Substitutions in a minibinder against a STAS-like domain protein

An arginine on a target helix, its charged tip within reach of binder aspartates, marked one edge of the site on the STAS-like domain-containing protein of Methylovulum psychrotolerans. Beside it lay a largely helical, hydrophobic surface. All structures and binding effects described here were computed, and are plausible estimates rather than measurements.

Target sequence: MNDTNSEFFYAGGSDLASRVSARDLRGQVEQAVMQGKRAVIELSNVISMSESYADELFAVLVAHYGLEWFANNIQLRHQSPHAPHVLLSIATAIRRRLENQDSHEVKATIDGLIAAKKYANAHPVHPQ

Starting 89-residue binder: MSLLAELKKVLDDRYDNPLLLVILIDVVLDEGKVGDEEREKAIEKIAKIVKENEEAKEIFEKLVEILEEKSDDPKKKKILKRLKKKVNQ

Predicted starting complex, target first:
Amino acid sequence: MNDTNSEFFYAGGSDLASRVSARDLRGQVEQAVMQGKRAVIELSNVISMSESYADELFAVLVAHYGLEWFANNIQLRHQSPHAPHVLLSIATAIRRRLENQDSHEVKATIDGLIAAKKYANAHPVHPQ
Amino acid sequence: MSLLAELKKVLDDRYDNPLLLVILIDVVLDEGKVGDEEREKAIEKIAKIVKENEEAKEIFEKLVEILEEKSDDPKKKKILKRLKKKVNQ
Repeated sequence: MNDTNSEFFYAGGSDLASRVSARDLRGQVEQAVMQGKRAVIELSNVISMSESYADELFAVLVAHYGLEWFANNIQLRHQSPHAPHVLLSIATAIRRRLENQDSHEVKATIDGLIAAKKYANAHPVHPQ
Repeated sequence: MSLLAELKKVLDDRYDNPLLLVILIDVVLDEGKVGDEEREKAIEKIAKIVKENEEAKEIFEKLVEILEEKSDDPKKKKILKRLKKKVNQ
């Protein structure tokens, strides 16, 4: 991917917490990558990032497009003393989503088998 | 494909993405998610990256401080200690 075909994004503050703002930025990032650009996200000004912001912007991207896609199309700029805190927040959010997907897929298969046995013995009940 | 396997695939070349390194470290510290053989191989990979890349070393050192301050899990602390030792060999 060529650096001359990059689009730069700023997260809009030093303490990032708004899921709405994260979702809006994610949409812009997605659009840039669909146009064949590399998205460069500037985080050097960021001191803190909530779990919900990291999830909505970064973890959703990784869950939807995959880790290889993310590594190829997204670049993070993070030259600050706070970078390890911010990167850890992002890493935690990504792990939570991906591990839930893996667990959900296996559990859904097992639950499907259990549910089939349950339906054979009894019909569905709505306890809530 | 497990998250560790996917990380290894993406990081198989030279290290150039600090987020992937942070994710790999976080996975390695989770005693319930990684088998002992896979953990040791990942520790060796992290140590190699940190020794060969100054930016990675800076991030690693600060990340370790954060994790040591936040962690109450003795198994996580033991794994972190092993990781630090391997990096300093």

The binder's second helix crossed the site, with Leu19 among target Phe70, Leu76, Leu87, Ile90 and Ala91, and with Asp26 and nearby Asp30 paired to the arginine, Arg95. Its first helix lay against target Leu67, and its fourth against target Pro84 and Leu88. Each variant carried binder substitutions and was compared with its parent, the best design up to that point.

(1) If tested, R14K/L63V should come out ahead of the parent, according to the prediction. In the fourth helix, Leu63 had rested on target Leu88; the shorter Val63 met target Pro84 instead, while binder Ile66 reached Leu88. Loop position 14 made no stable contact as either residue. The smaller side chain may have let the helix settle more closely, although its effect was not isolated. Both substitutions were carried forward.

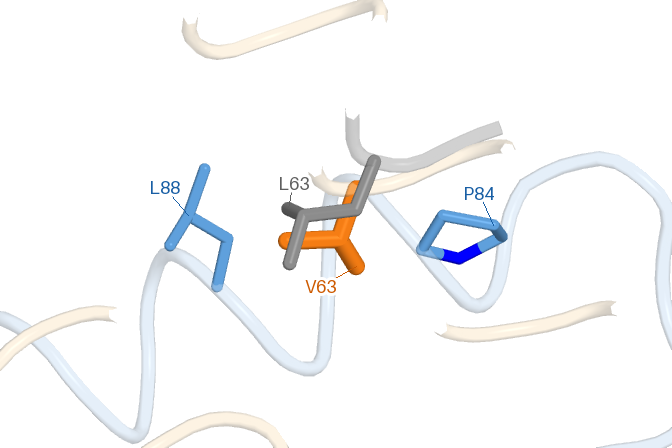
L63V beside target Pro84 and Leu88, with the old side chain gray, the new one orange and target residues blue. The close-ups each come from a single predicted structure, whose polar contacts are dashed; the discussion ignores those that don't recur across predictions.

(2) Against the target, L7A/L20M was predicted to perform better than the parent. Both leucines had leaned on target Leu67. Ala7, in the first helix, only grazed it, whereas Met20, in the second, kept that contact and extended to target Phe70 and Ala71. Trimming one side chain plausibly made room for a flexible neighbor to cover more hydrophobic surface. This variant became the parent.

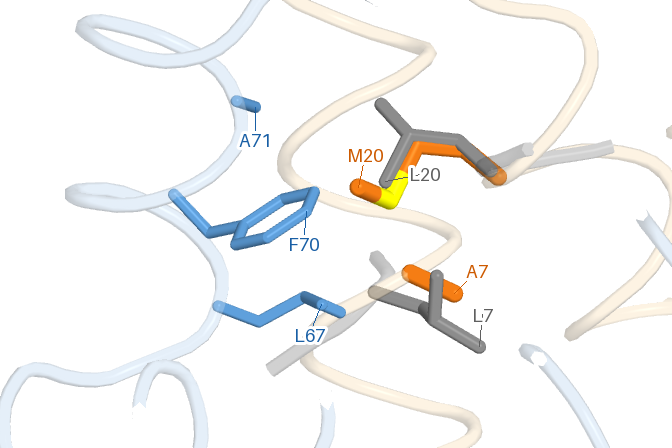
L7A and L20M with target Leu67, Phe70 and Ala71.

(3) A7E/Y15F gave a binder computed to be looser than the parent. Glu7 formed a salt bridge with target Arg95, and Phe15 met target Glu68 and Ala71, where the loop tyrosine had made no lasting contact. However, the binder shifted, and its Leu3 left target Ile94, Arg95 and Leu98. The new interactions apparently did not repay that displacement.

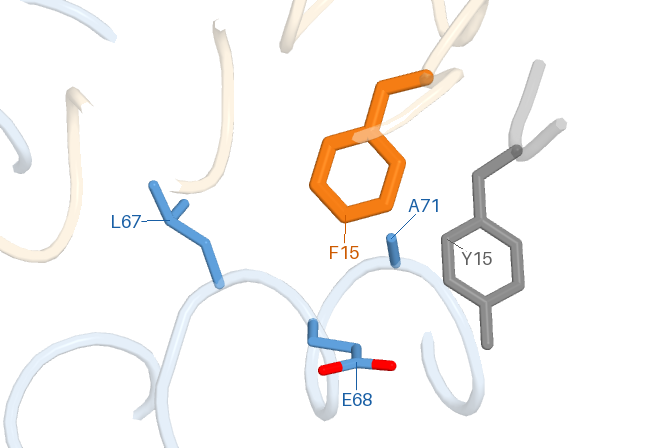
Y15F near target Leu67, Glu68 and Ala71, with the old binder laid onto the new pose.

(4) With I23L/E31S, predicted affinity was neither raised nor lowered appreciably. In the second helix, Ile23 had contacted target Ala91, and Leu23 added target Leu67 and Ile94. Loop residue Ser31 hydrogen-bonded to target Glu99, where the glutamate had been unengaged. Binder Leu3 lost target Ile94 and Met20 lost target Ala71, so gains and losses may have cancelled. The parent was retained.

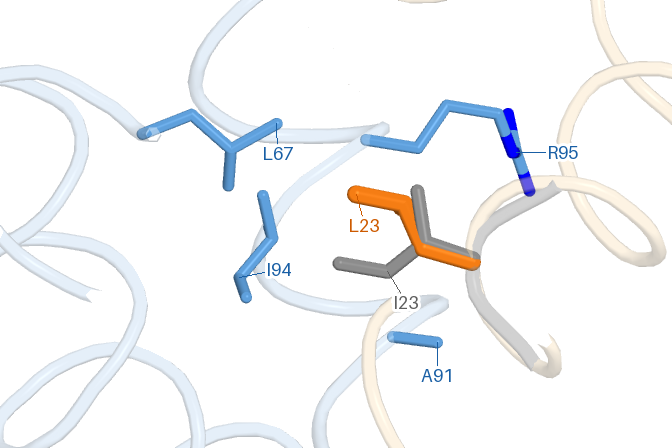
I23L among target Leu67, Ala91, Ile94 and Arg95.

(5) L19K/V63F would be expected to fall far behind the parent. The complex could no longer be modelled reliably, so the new contacts were unknown. Lysine placed a charge where Leu19 had filled the hydrophobic pocket around target Phe70 and Leu87, and phenylalanine added bulk where Val63 had met target Pro84. Either could have disrupted the interface.

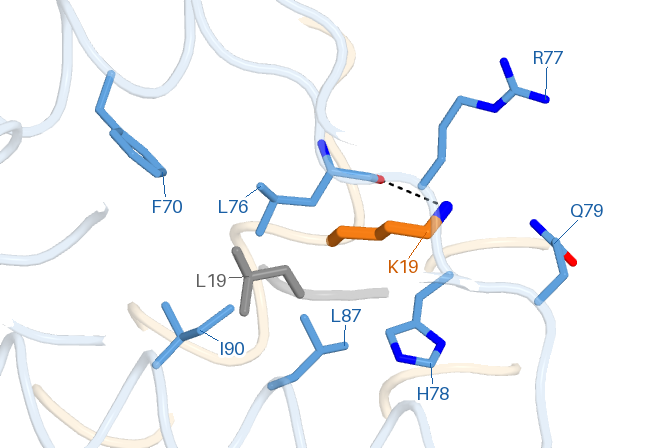
L19K with target Phe70, Leu76, His78, Leu87 and Ile90.

(6) The E6W/D26M variant performed worse than the parent in the prediction. In the first helix, Trp6 kept the glutamate's contact with target Leu67 and added target Ile94 and Leu98. Met26 spread over target Leu88, Ala91, Thr92 and Arg95, but could not form the aspartate's salt bridge to Arg95. Extra hydrophobic contact seemingly failed to offset the lost ion pair, or the tryptophan disturbed its neighbors.

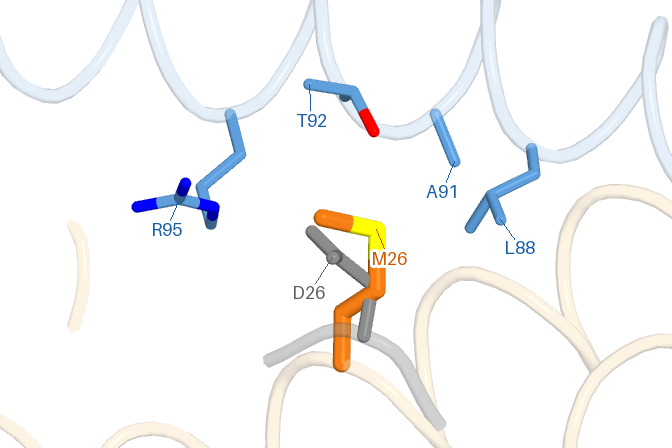
D26M with target Leu88, Ala91, Thr92 and Arg95.

(7) For I23S/V63L, the predicted outcome was a far looser binder. No dependable binding arrangement emerged. Serine put a small polar group where Ile23 had covered target Ala91, and leucine undid the earlier shortening beside target Pro84. Since the starting design had docked with Leu63, the serine probably contributed, but the two effects could not be separated.

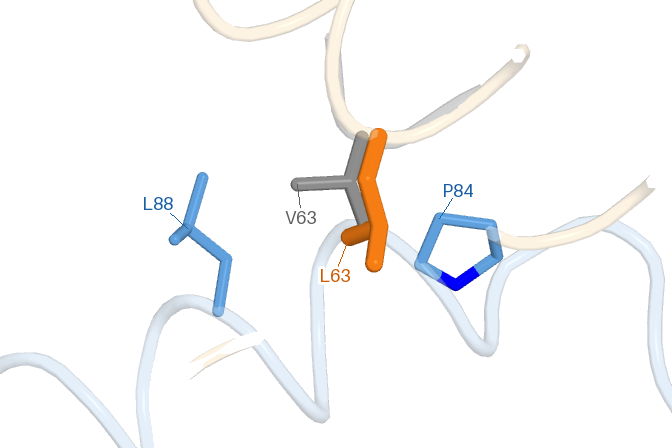
V63L near target Pro84 and Leu88, with the variant laid onto the earlier design's pose.

(8) Relative to the parent, E6F/E55K lowered the predicted affinity. Phe6 contacted target Leu67, as the glutamate had. In the fourth helix, Lys55 gave up the faint contacts of Glu55 with target His78 and Gln79. The binder moved, separating its Leu3 from target Ile94 and Leu98. As with tryptophan, an aromatic ring at position 6 may have unsettled the first helix.

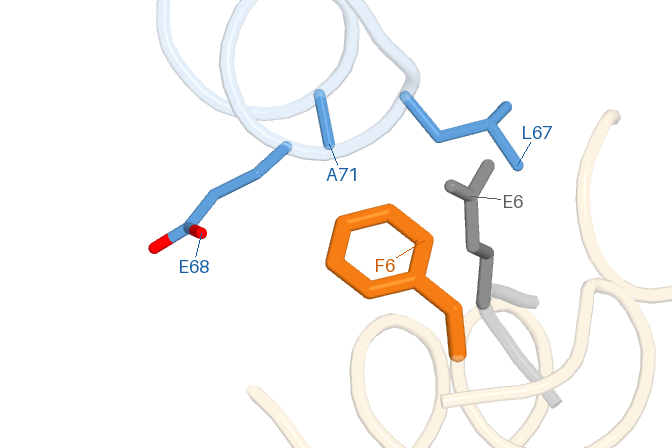
E6F near target Leu67, Glu68 and Ala71.

(9) In a test, I23L/V63Y would be predicted to finish far behind the parent. Leu23 held target Ala91 and added Ile94, while Tyr63 moved from target Pro84 to Leu88. Binder Leu3 lost target Ile94 and Arg95, and Glu6 lost target Leu67. Because I23L had been tolerated in variant 4, the bulky tyrosine was the likelier cause.

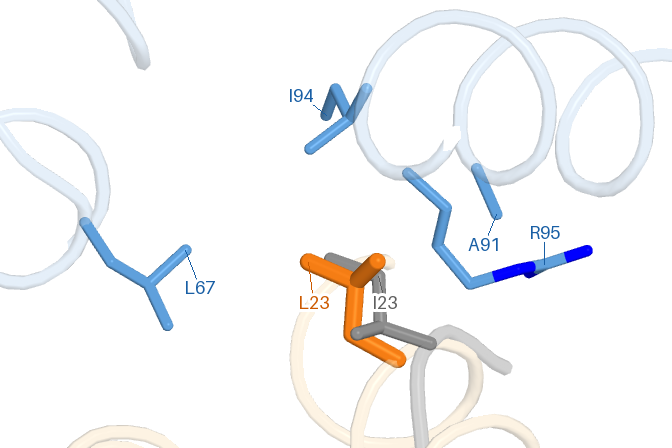
I23L with target Leu67, Ala91, Ile94 and Arg95.

(10) Against the target, K9A/E55A was computed to perform on par with the parent. Ala9 removed the first helix's salt bridge to target Glu68, and Ala55 removed the marginal contacts with target His78 and Gln79. Binder Lys14 gained a hydrogen bond to target Asn72. Neither original side chain appeared essential, consistent with peripheral charges being well solvated by water. The parent stayed in place.

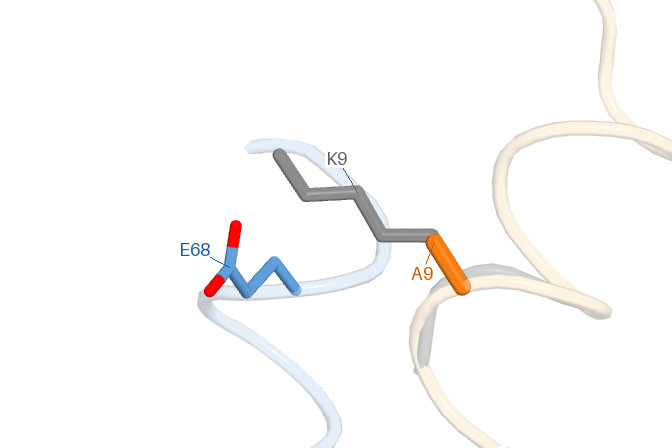
K9A beside target Glu68.

(11) L19F/I23Y yielded a binder modelled as about as tight as the parent. Phe19 preserved the leucine's pocket contacts and added target Ile94, while Tyr23 reached beyond target Ala91 to Leu67, Ile94 and Arg95. Binder Leu3 lost target Ile94 and Arg95. The center of the site thus seemed to accept aromatic rings, though partly by taking surface from the first helix. Neither substitution was kept.

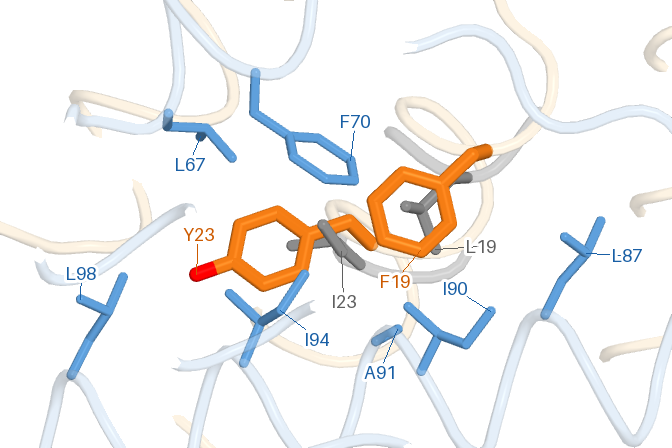
L19F and I23Y among target Leu67, Phe70, Leu87, Ile90, Ala91 and Ile94.

(12) For I23V/V63L, predicted affinity dropped far below that of the parent. Val23 touched target Leu67 but no longer Ala91, and Leu63 contacted target Leu88 as well as Pro84. Binder Leu3 lost target Ile94, and Val10 lost target Ala71, although polar contacts appeared elsewhere. Valine may have underfilled the center while leucine crowded the fourth helix, echoing variant 7.

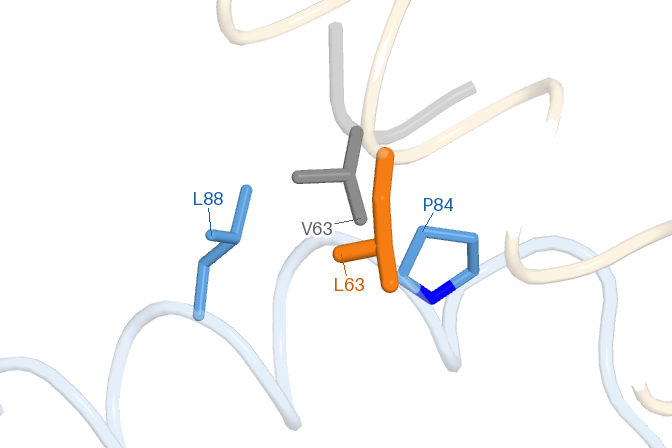
V63L with target Pro84 and Leu88.

(13) L3F/E6S would be expected to trail the parent. In the first helix, Phe3 retained the leucine's contacts with target Ile94, Arg95 and Leu98 and added target Leu67, which Ser6 still touched. No loss of contact accounted for this result. It did show that predicted binding could weaken with a small replacement for Glu6 as well as a large one.

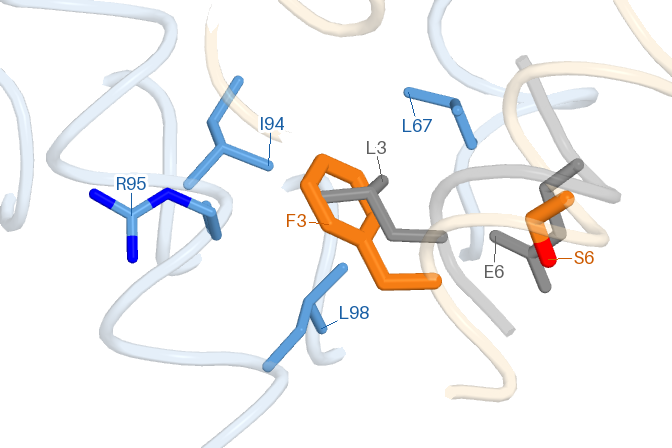
L3F and E6S with target Leu67, Ile94, Arg95 and Leu98.

(14) The L3K/E6L variant was predicted to perform far worse than the parent. Lys3 made no persistent contact, abandoning target Ile94, Arg95 and Leu98, and Leu6 left target Leu67 and only brushed Glu68. A positive charge was presumably ill suited to a hydrophobic patch adjoining an arginine, although the substitution at position 6 may have shared responsibility.

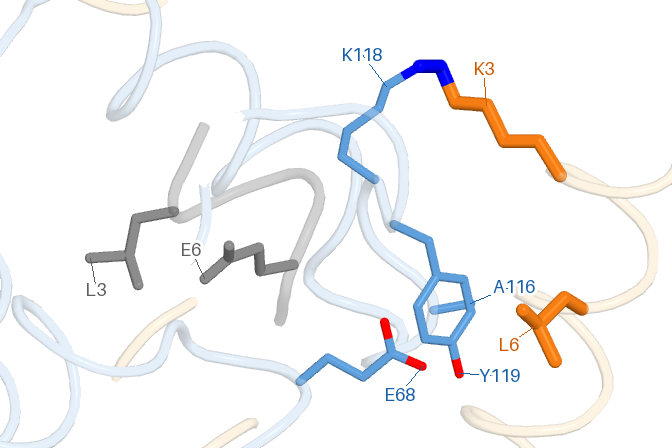
L3K and E6L with target Glu68, Ala116, Lys118 and Tyr119, with the old binder laid onto the new pose.

(15) A7S/E55V left the binder's computed strength about level with the parent's. Ser7 skimmed target Leu67 much as alanine had, and Val55 lacked the glutamate's slight contacts with target His78 and Gln79. Binder Val10 lost target Ala71 at no evident cost. A small polar residue thus appeared acceptable at position 7, but the parent was unchanged.

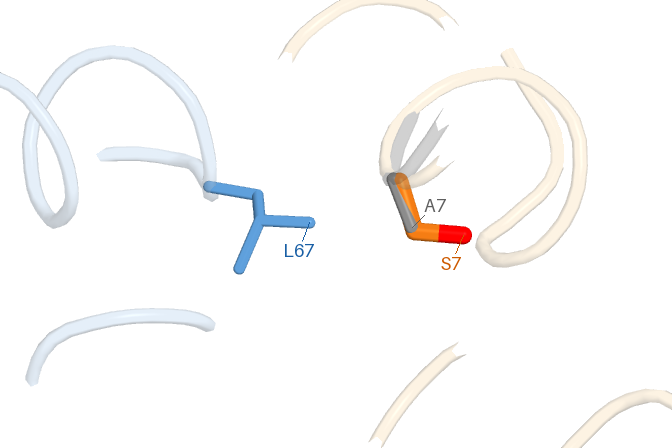
A7S beside target Leu67.

(16) With A7R/K9E, predicted affinity was lowered relative to the parent. Arg7 left target Leu67 and grazed Asn72, while Glu9 forfeited the salt bridge to target Glu68 and only just reached target Met1. The binder shifted, and its Leu3 again left target Ile94, Arg95 and Leu98. Losing that bridge had been tolerated in variant 10, which pointed to the long side chain at position 7, as in variant 3, or to repulsion between Glu9 and target Glu68.

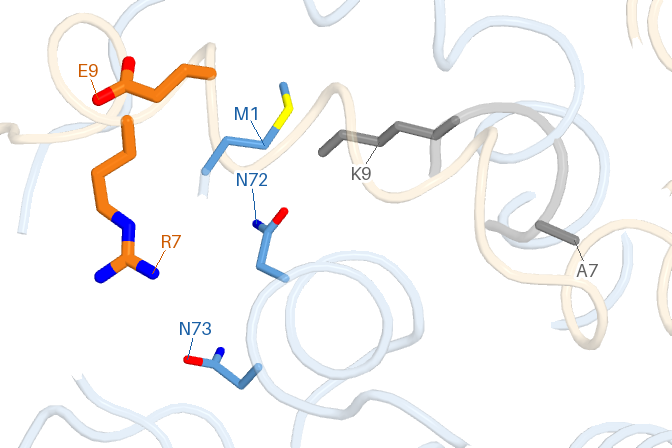
A7R and K9E with target Met1, Asn72 and Asn73, with the old binder laid onto the new pose.

(17) If tested, P18M/I23L would be expected to outperform the parent. Met18, early in the second helix, contacted target His78 as proline had. Leu23 again extended from target Ala91 to Leu67 and Ile94, and binder Asp26 gained target Leu88. Since I23L had brought no net gain alongside E31S, methionine may have contributed through its flexibility or by easing the helix backbone, though it was not examined alone. Both substitutions were adopted.

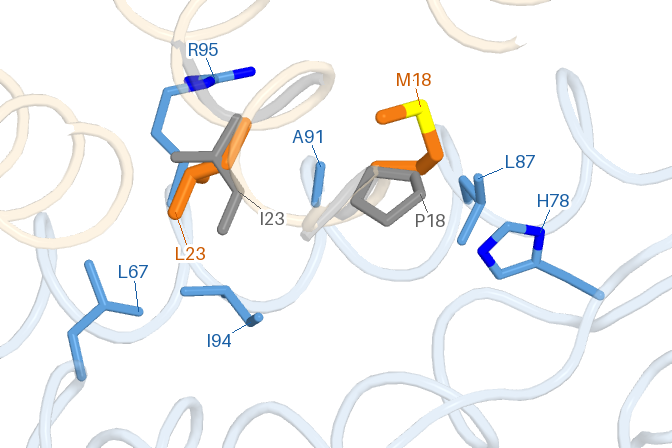
P18M and I23L with target Leu67, His78, Leu87, Ala91, Ile94 and Arg95.

Variant 17 was the best design overall. It carried L7A/R14K/P18M/L20M/I23L/L63V, had a confidently modelled interface, and was predicted to bind far better than the starting design.

Final binder sequence: MSLLAEAKKVLDDKYDNMLMLVLLIDVVLDEGKVGDEEREKAIEKIAKIVKENEEAKEIFEKVVEILEEKSDDPKKKKILKRLKKKVNQ

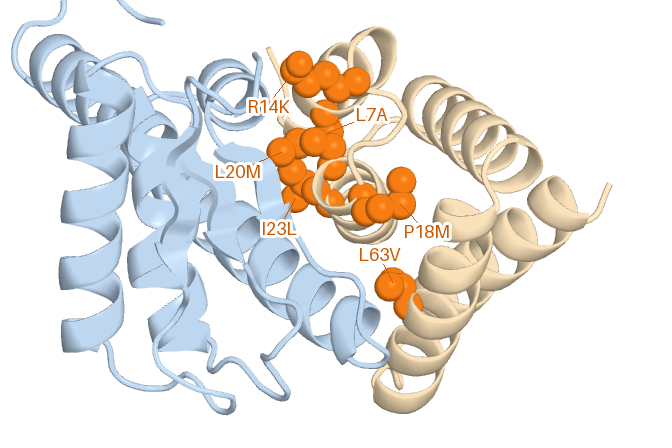
The final complex, with the target pale blue, the binder pale orange and side chains that differ from the start as orange spheres.

The predictions favored a hydrophobic second helix across the center of the site. Binder position 19 suited leucine or phenylalanine in the pocket of target Phe70, Leu76, Leu87, Ile90 and Ala91. Position 23 suited leucine over target Leu67, Ala91 and Ile94, with isoleucine and tyrosine also tolerated. Methionines at binder positions 18 and 20 covered target His78 and the Leu67/Phe70 surface, respectively. At the edges, the preferred binder residues were Leu3 against target Arg95 and Leu98, Asp26 and Asp30 paired with Arg95, alanine or serine at position 7, and Val63 against target Pro84. Binder positions 9 and 55 tolerated alanine.

Because substitutions came in pairs, the features to avoid were inferred. The predictions disfavored lysine at binder position 3 or 19, serine or valine at 23, long charged residues at 7, loss of the charge at 26, and side chains larger than valine at 63. Every variant replacing binder Glu6 was also predicted to bind less well, for reasons the contacts did not settle. Added bulk often brought new contacts without better predicted binding, so the favored design filled the hydrophobic center while keeping the flanking helices closely seated.